The target is a GTA-gp10 family protein from Rhodobacterales. Its binding site combines hydrophobic and polar side chains on helices with the neighbouring loops.

Target sequence: MANKVRGEISAKFDGKEMKLVLSTNSICDLEEKTGLGIQDFLDRFRDTSKLNMSDTRLMFWALMLEDCEDATIKDAGRLIDQLKGREHSIMTEAVLAAFPDAEGEPGK

Starting design, a 70-residue minibinder: SREERFRAFLRLAERRIRENPRRPPDADELAREAGFTDEDIEQFRFRLSYSLFFIAMLSVRRRINRRYLQ

Predicted complex (target, then binder):
Amino acid sequence: MANKVRGEISAKFDGKEMKLVLSTNSICDLEEKTGLGIQDFLDRFRDTSKLNMSDTRLMFWALMLEDCEDATIKDAGRLIDQLKGREHSIMTEAVLAAFPDAEGEPGK
Amino acid sequence: SREERFRAFLRLAERRIRENPRRPPDADELAREAGFTDEDIEQFRFRLSYSLFFIAMLSVRRRINRRYLQ
């Protein structure tokens, strides 16, 4: 059953639909890849003086893993190029969905 | 001023994310509410979209900290 509360985002990659989601497994894979806990990784985006494309690419690599377990870092870079400026909105949606507000109504 | 419009954008973003935690607001829509013209939006699109992501990240950090600081 599709679970829209997980923040699955549909995007095209090489002409095919791909689901992008930040799941528990992809967060763990990201933590293993970077050596950083997820809070510490996300905090790297607070350094606003320069664009951090390497961290953006790592986030998109993690977003791809649920739909493409063999996705590479280079695949993520190509996806970002194909998004043509939508990368920040996708990142926003993904992180908000992955960490829902505990004060809101409980999910099912 | 431009700086005042950016501050208004950030305040609108924070409010909208608080009101609907699972779905981001539309950055162009917020920018227009903050007083940016369509020409400004095209010129500052990267900064506006990254600023929205930054506000989302701050919200996520508070959510994680609340769970952690019980």

The binder lays its third helix across target residues 39–51 and 88–103, with a binder loop around P24 alongside. All structures and binding outcomes here are computed predictions, not measurements. Each mutant is made from, and compared with, the reference: the best design so far. Substitutions always refer to the binder.

## Mutant 1: F53->I

How does F53->I alter the interaction with the target?

Result: The predicted interaction is greatly diminished. In the reference, the ring in helix 3 nestles among target F45, M91, T92 and V95. With isoleucine, no reliable binding pose emerges, suggesting that hydrophobicity alone cannot replace a broad, flat ring.

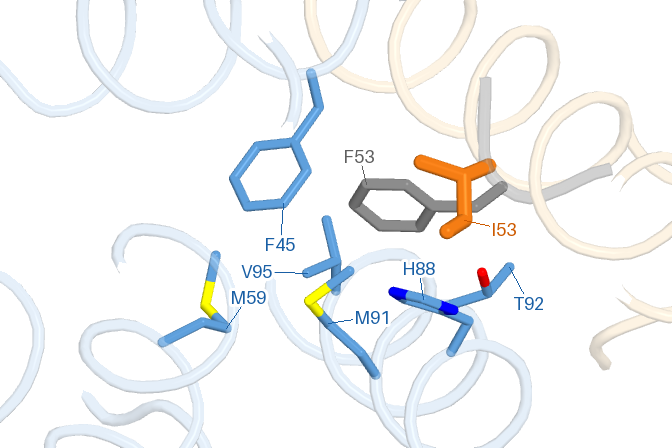
F53->I, with the old side chain gray, the new one orange, and target residues including F45, M91, T92 and V95 blue. In every panel, a dashed line is a polar contact in that particular model; a bond that most other predictions lack is treated as absent in the text.

## Mutant 2: V60->R

Is binding lost with V60->R?

Result: Yes, predicted binding declines. Valine rests on target V95, L96 and F99, whereas the mutant cannot be placed with confidence. A long, charged side chain probably suits this oily patch poorly.

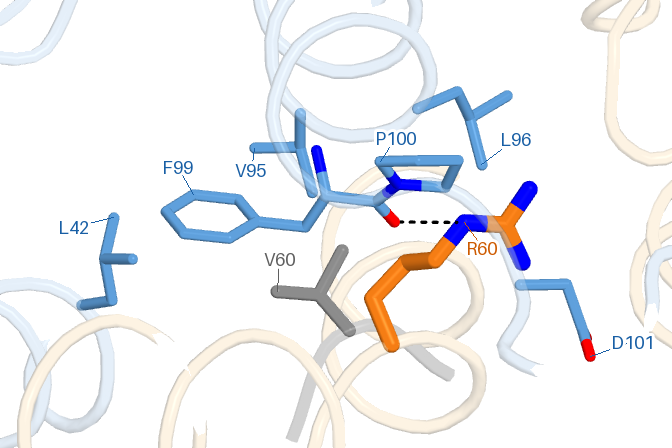
V60->R beside target V95, L96 and F99.

## Mutant 3: Y50->L

What does Y50->L do to affinity?

Result: It reduces predicted affinity. Tyrosine hydrogen-bonds to the backbone of target F45 and touches target T48 and H88. Leucine keeps H88 and picks up target L51, but gives up F45 and T48, probably for lack of reach and a hydroxyl.

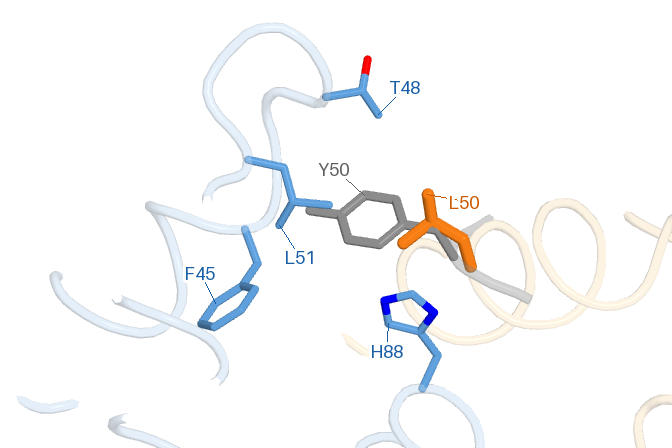
Y50->L with target F45, T48, L51 and H88.

## Mutant 4: R22->M and F53->T

Would one expect R22->M with F53->T to bind less well than the reference?

Result: Yes, much weaker binding is expected, and no dependable pose is found. Binder R22 only grazes target P100 in the reference, so replacing the well-packed F53 ring with a small, polar threonine is the likelier cause, although the effects are not separated.

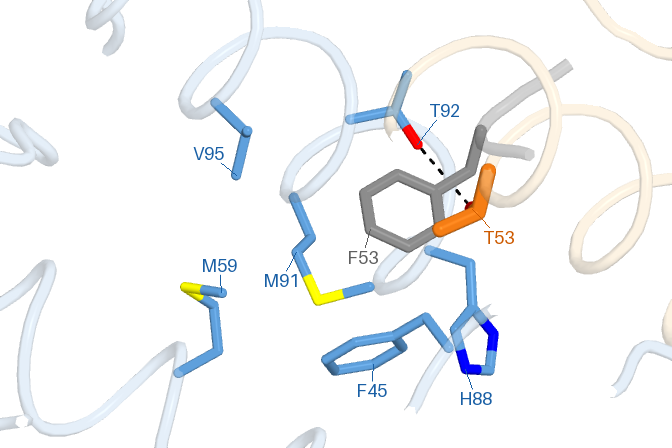
F53->T among target F45, M91, T92 and V95.

## Mutant 5: R63->F

How does R63->F alter recognition of the target?

Result: Predicted recognition worsens. Arginine hydrogen-bonds to the backbone of target L96 and F99 and lies against target D101. Phenylalanine cannot donate such bonds, which may explain why the mutant's pose is uncertain.

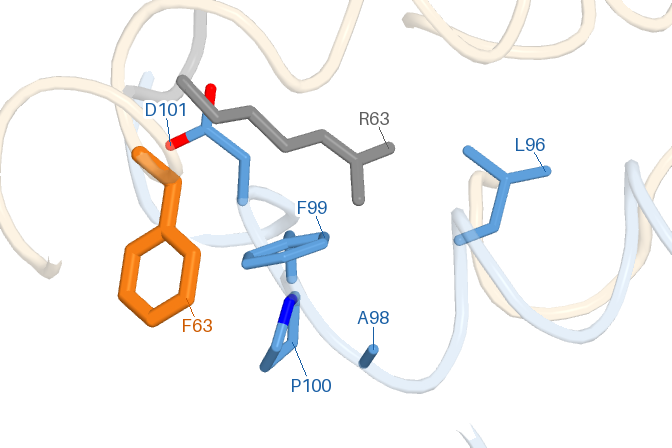
R63->F near target L96, F99 and D101.

## Mutant 6: R63->Y

Does R63->Y give the target a stronger partner?

Result: No, a weaker one is predicted, again without a trustworthy pose. Tyrosine offers a hydroxyl, but on a rigid, neutral ring. Arginine's flexibility and charged tip seem better suited to the target's backbone carbonyls and acidic D101.

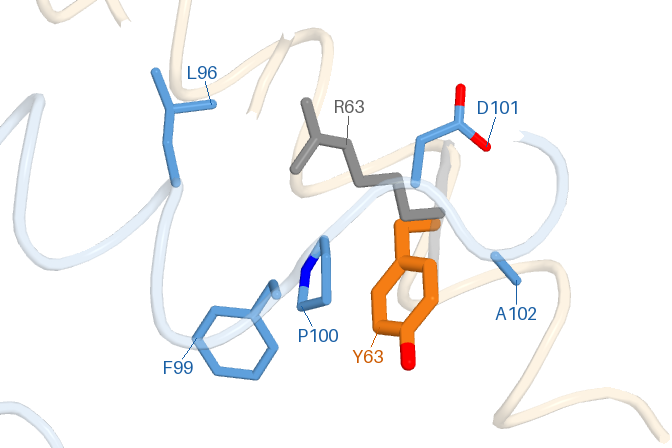
R63->Y alongside target L96, F99 and D101.

## Mutant 7: Y50->T

What effect does Y50->T have on the interaction?

Result: The modelled interaction is diminished. Like leucine, threonine touches target L51 and H88 but misses F45 and T48; its hydroxyl presumably sits too near the helix to stand in for tyrosine's. Binder S49 also loses target H88, and binder F53 loses target V95.

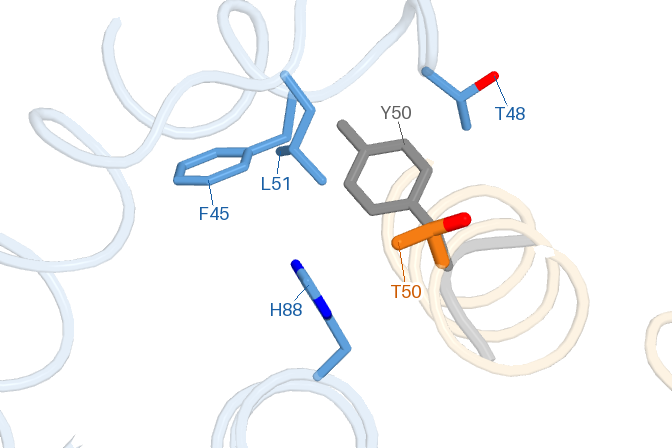
Y50->T with target F45, T48, L51 and H88.

## Mutant 8: F53->M and N65->S

Is binding lost with F53->M and N65->S together?

Result: Yes, predicted binding falls sharply, leaving no credible pose. The pair removes both the ring and the asparagine that hydrogen-bonds to target Q39. Either could matter, but every replacement of F53 so far accompanies a large decline, suggesting that even flexible methionine cannot mimic the ring.

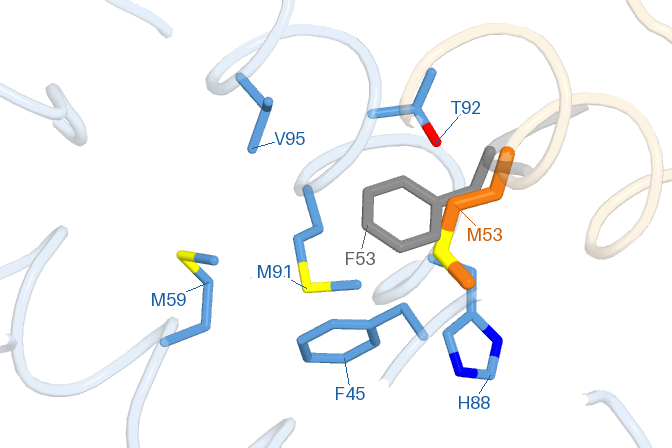
F53->M among target F45, M91, T92 and V95.

## Mutant 9: S49->Y and R61->Q

What do S49->Y and R61->Q do to affinity?

Result: Together they reduce predicted affinity. Binder S49 hydrogen-bonds to target H88; the bulkier tyrosine instead bonds to target R86 and touches S89. At binder position 61, glutamine trades a salt bridge with target D43, and an unfavorable proximity to target R46, for packing against target Q39. This mutant alone cannot apportion the loss.

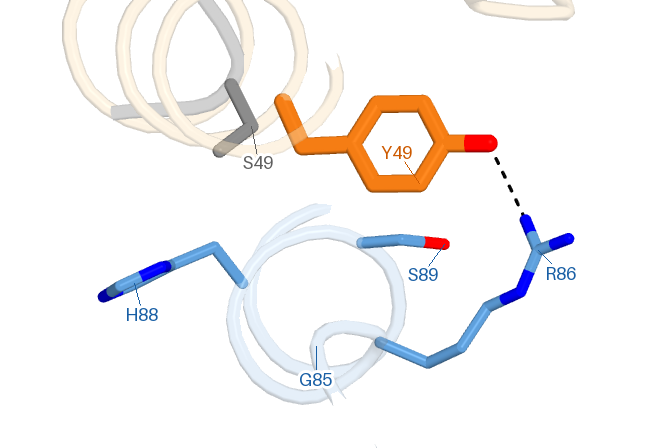
S49->Y near target R86, H88 and S89.

## Mutant 10: I64->N

Would one expect I64->N to bind less well than the reference?

Result: Yes, weaker binding is expected. Isoleucine leans on target Q39 and F99, while the asparagine mutant has no well-defined pose. A polar amide is probably poor cover for the F99 ring.

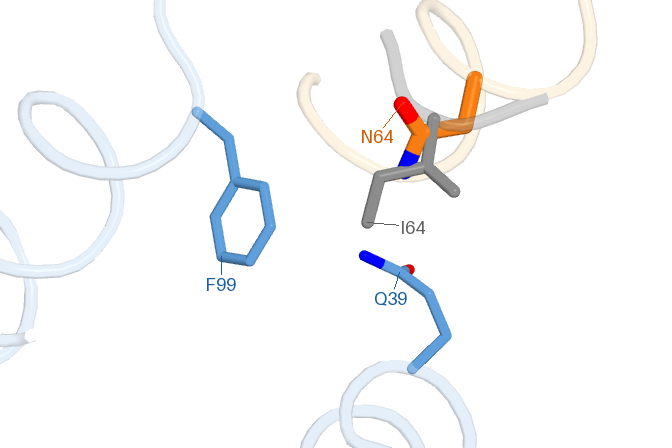
I64->N beside target Q39 and F99.

## Mutant 11: R22->N and F46->Y

How do R22->N and F46->Y alter recognition of the target?

Result: Predicted recognition improves greatly, and this mutant becomes the reference. Where the loop arginine only brushes target P100, asparagine settles against it and hydrogen-bonds to the backbone of target D101. Binder Y46 keeps phenylalanine's contacts with target L51 and H88. The new loop bond is a plausible source of the gain, but neither substitution is tested alone.

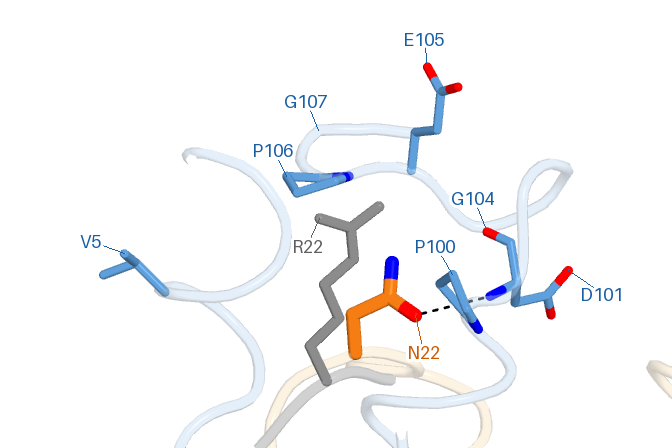
R22->N by target P100 and D101.

## Mutant 12: P25->I and R61->Q

Do P25->I and R61->Q give the target a stronger partner?

Result: No, a weaker one is predicted. Proline scarcely reaches target L96; isoleucine packs against it and makes a backbone hydrogen bond to target E93, though binder P24 loses E93. Glutamine exchanges the salt bridge with target D43 for a bond to the backbone of target Q39. The contacts do not clearly explain the decline; proline may help shape the loop.

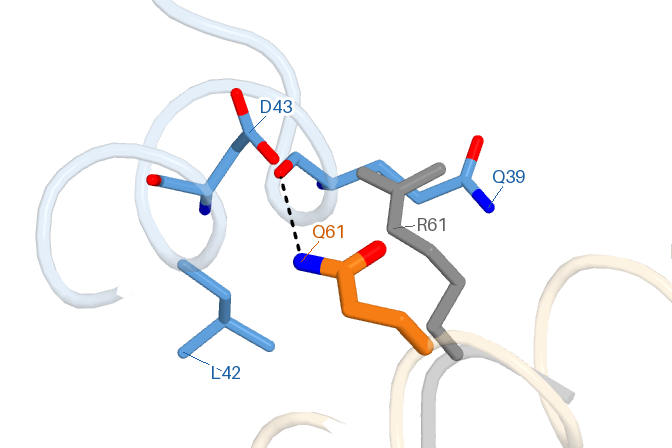
R61->Q near target Q39, L42 and D43.

## Mutant 13: P24->A

How does P24->A alter the interaction?

Result: The predicted interaction is enhanced, making this the new reference. Proline touches target E93, while alanine touches both T92 and E93, perhaps because the loop can settle differently. Elsewhere, binder N65 bonds to target Q39 and binder R67 to the backbone of target P100, while binder R63 releases target L96.

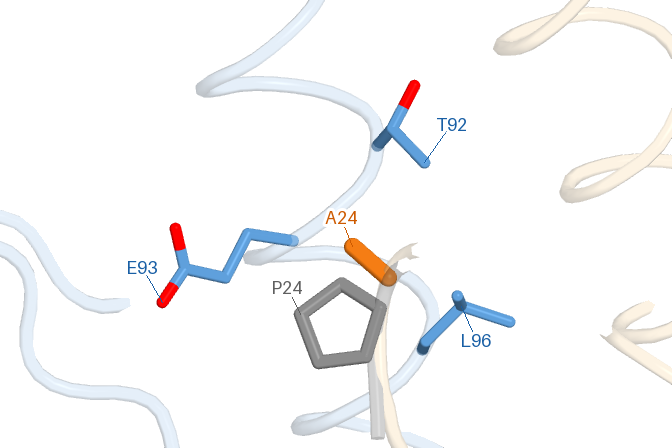
P24->A with target T92, E93 and L96.

## Mutant 14: R61->Q

Is binding lost with R61->Q alone?

Result: No, predicted binding is about the same, and the reference stays. Hydrogen bonds to target Q39 and D43 apparently compensate for the lost D43 salt bridge. This points toward S49->Y and P25->I as the costly substitutions in mutants 9 and 12, although those have different backgrounds.

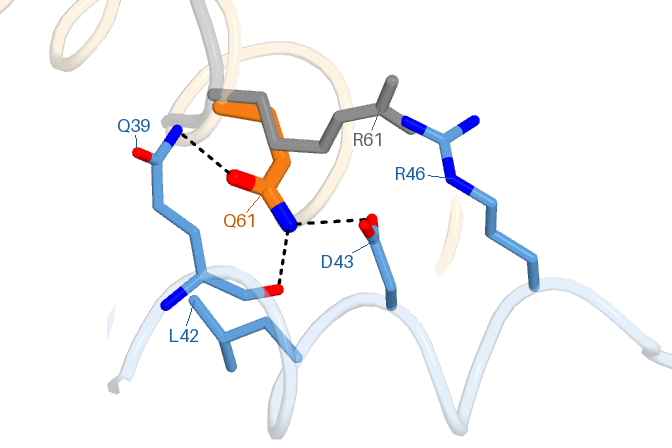
R61->Q among target Q39, L42, D43 and R46.

## Mutant 15: M57->V

What does M57->V do to affinity?

Result: It raises predicted affinity, and the substitution is carried forward. Methionine touches target L42 and R46; valine keeps only L42. The shorter side chain may let the helix seat better, since binder S51 now hydrogen-bonds to target T48, and binder S49 and Y50 add contacts with target H88. In exchange, binder F54 loses target T48 and binder N65 loses its bond to target Q39.

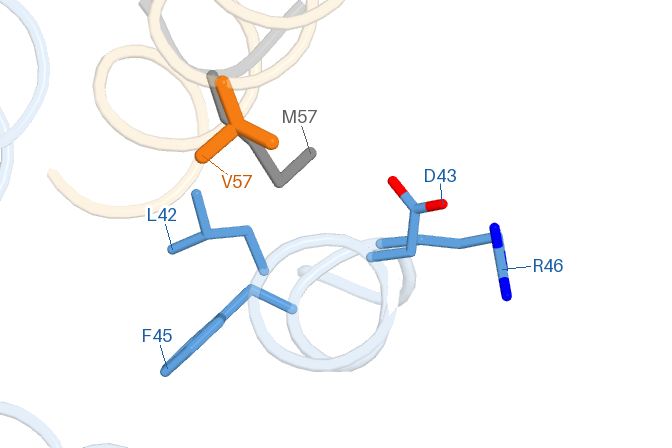
M57->V beside target L42 and R46.

## Mutant 16: R23->T

Would one expect R23->T to bind less well than the reference?

Result: No, comparable binding is expected, and the reference is unchanged. Both side chains only skim target L96, so this loop position probably contributes little.

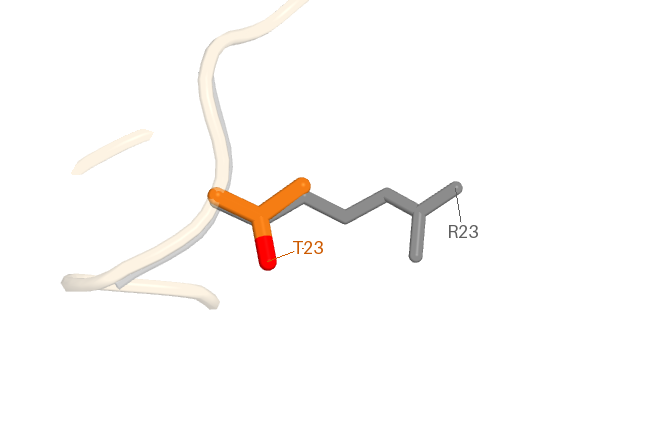
R23->T, with no target residue close enough to be drawn.

## Mutant 17: P21->R and N65->D

How do P21->R and N65->D alter recognition of the target?

Result: Predicted recognition worsens greatly. Proline rests against target D101, whereas arginine makes only glancing contact with D101 and L96. Binder N65 grazes target Q39, and aspartate finds no steady partner. Binder Y50 and F54 also lose target F45, and binder S51 loses its bond to target T48. The helix seems to shift, but either substitution could be responsible.

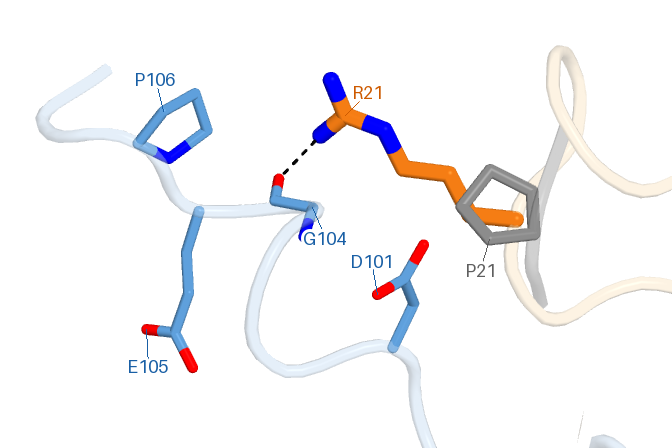
P21->R near target D101, G104, E105 and P106.

## The final design

The best design is mutant 15, which carries R22->N, P24->A, F46->Y and M57->V. It is predicted to bind far better than the starting design, with a confidently modelled interface.

Final sequence: SREERFRAFLRLAERRIRENPNRAPDADELAREAGFTDEDIEQFRYRLSYSLFFIAVLSVRRRINRRYLQ

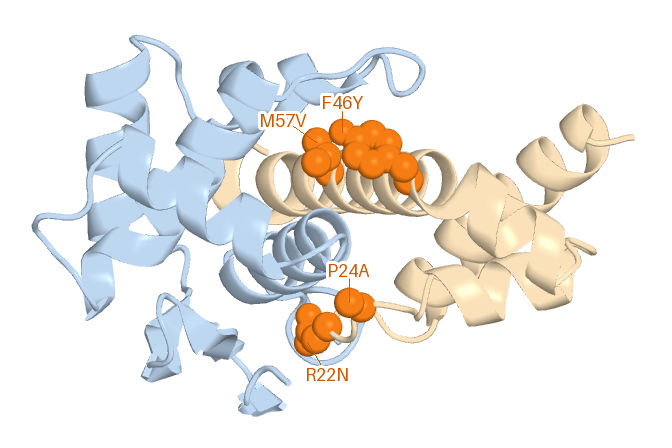
The final complex, with the target pale blue, the binder pale orange, and side chains that differ from the start as orange spheres.

## What this target wants

The predictions favor a hydrophobic face on binder helix 3. Its centre is phenylalanine at 53, against target F45, M59, M91, T92 and V95. Compact nonpolar residues follow: V57 on target L42, V60 on target V95, L96 and F99, and I64 on target Q39 and F99.

Around this core, they favor tyrosine at binder 50, spanning target F45, T48 and H88, and arginine at 63, bonding to the target backbone at F99. Binder 61 accepts arginine or glutamine opposite target D43. In the binder loop, alanine is preferred to proline at 24, and 23 tolerates threonine. N22 and Y46 are supported only as a pair.

The predictions argue against losing the ring at binder 53, shortening 50, or placing arginine at 60, asparagine at 64 or aromatics at 63. Less certainly, they discourage a bulky residue at 49, replacing proline at 21 or 25, and aspartate at 65.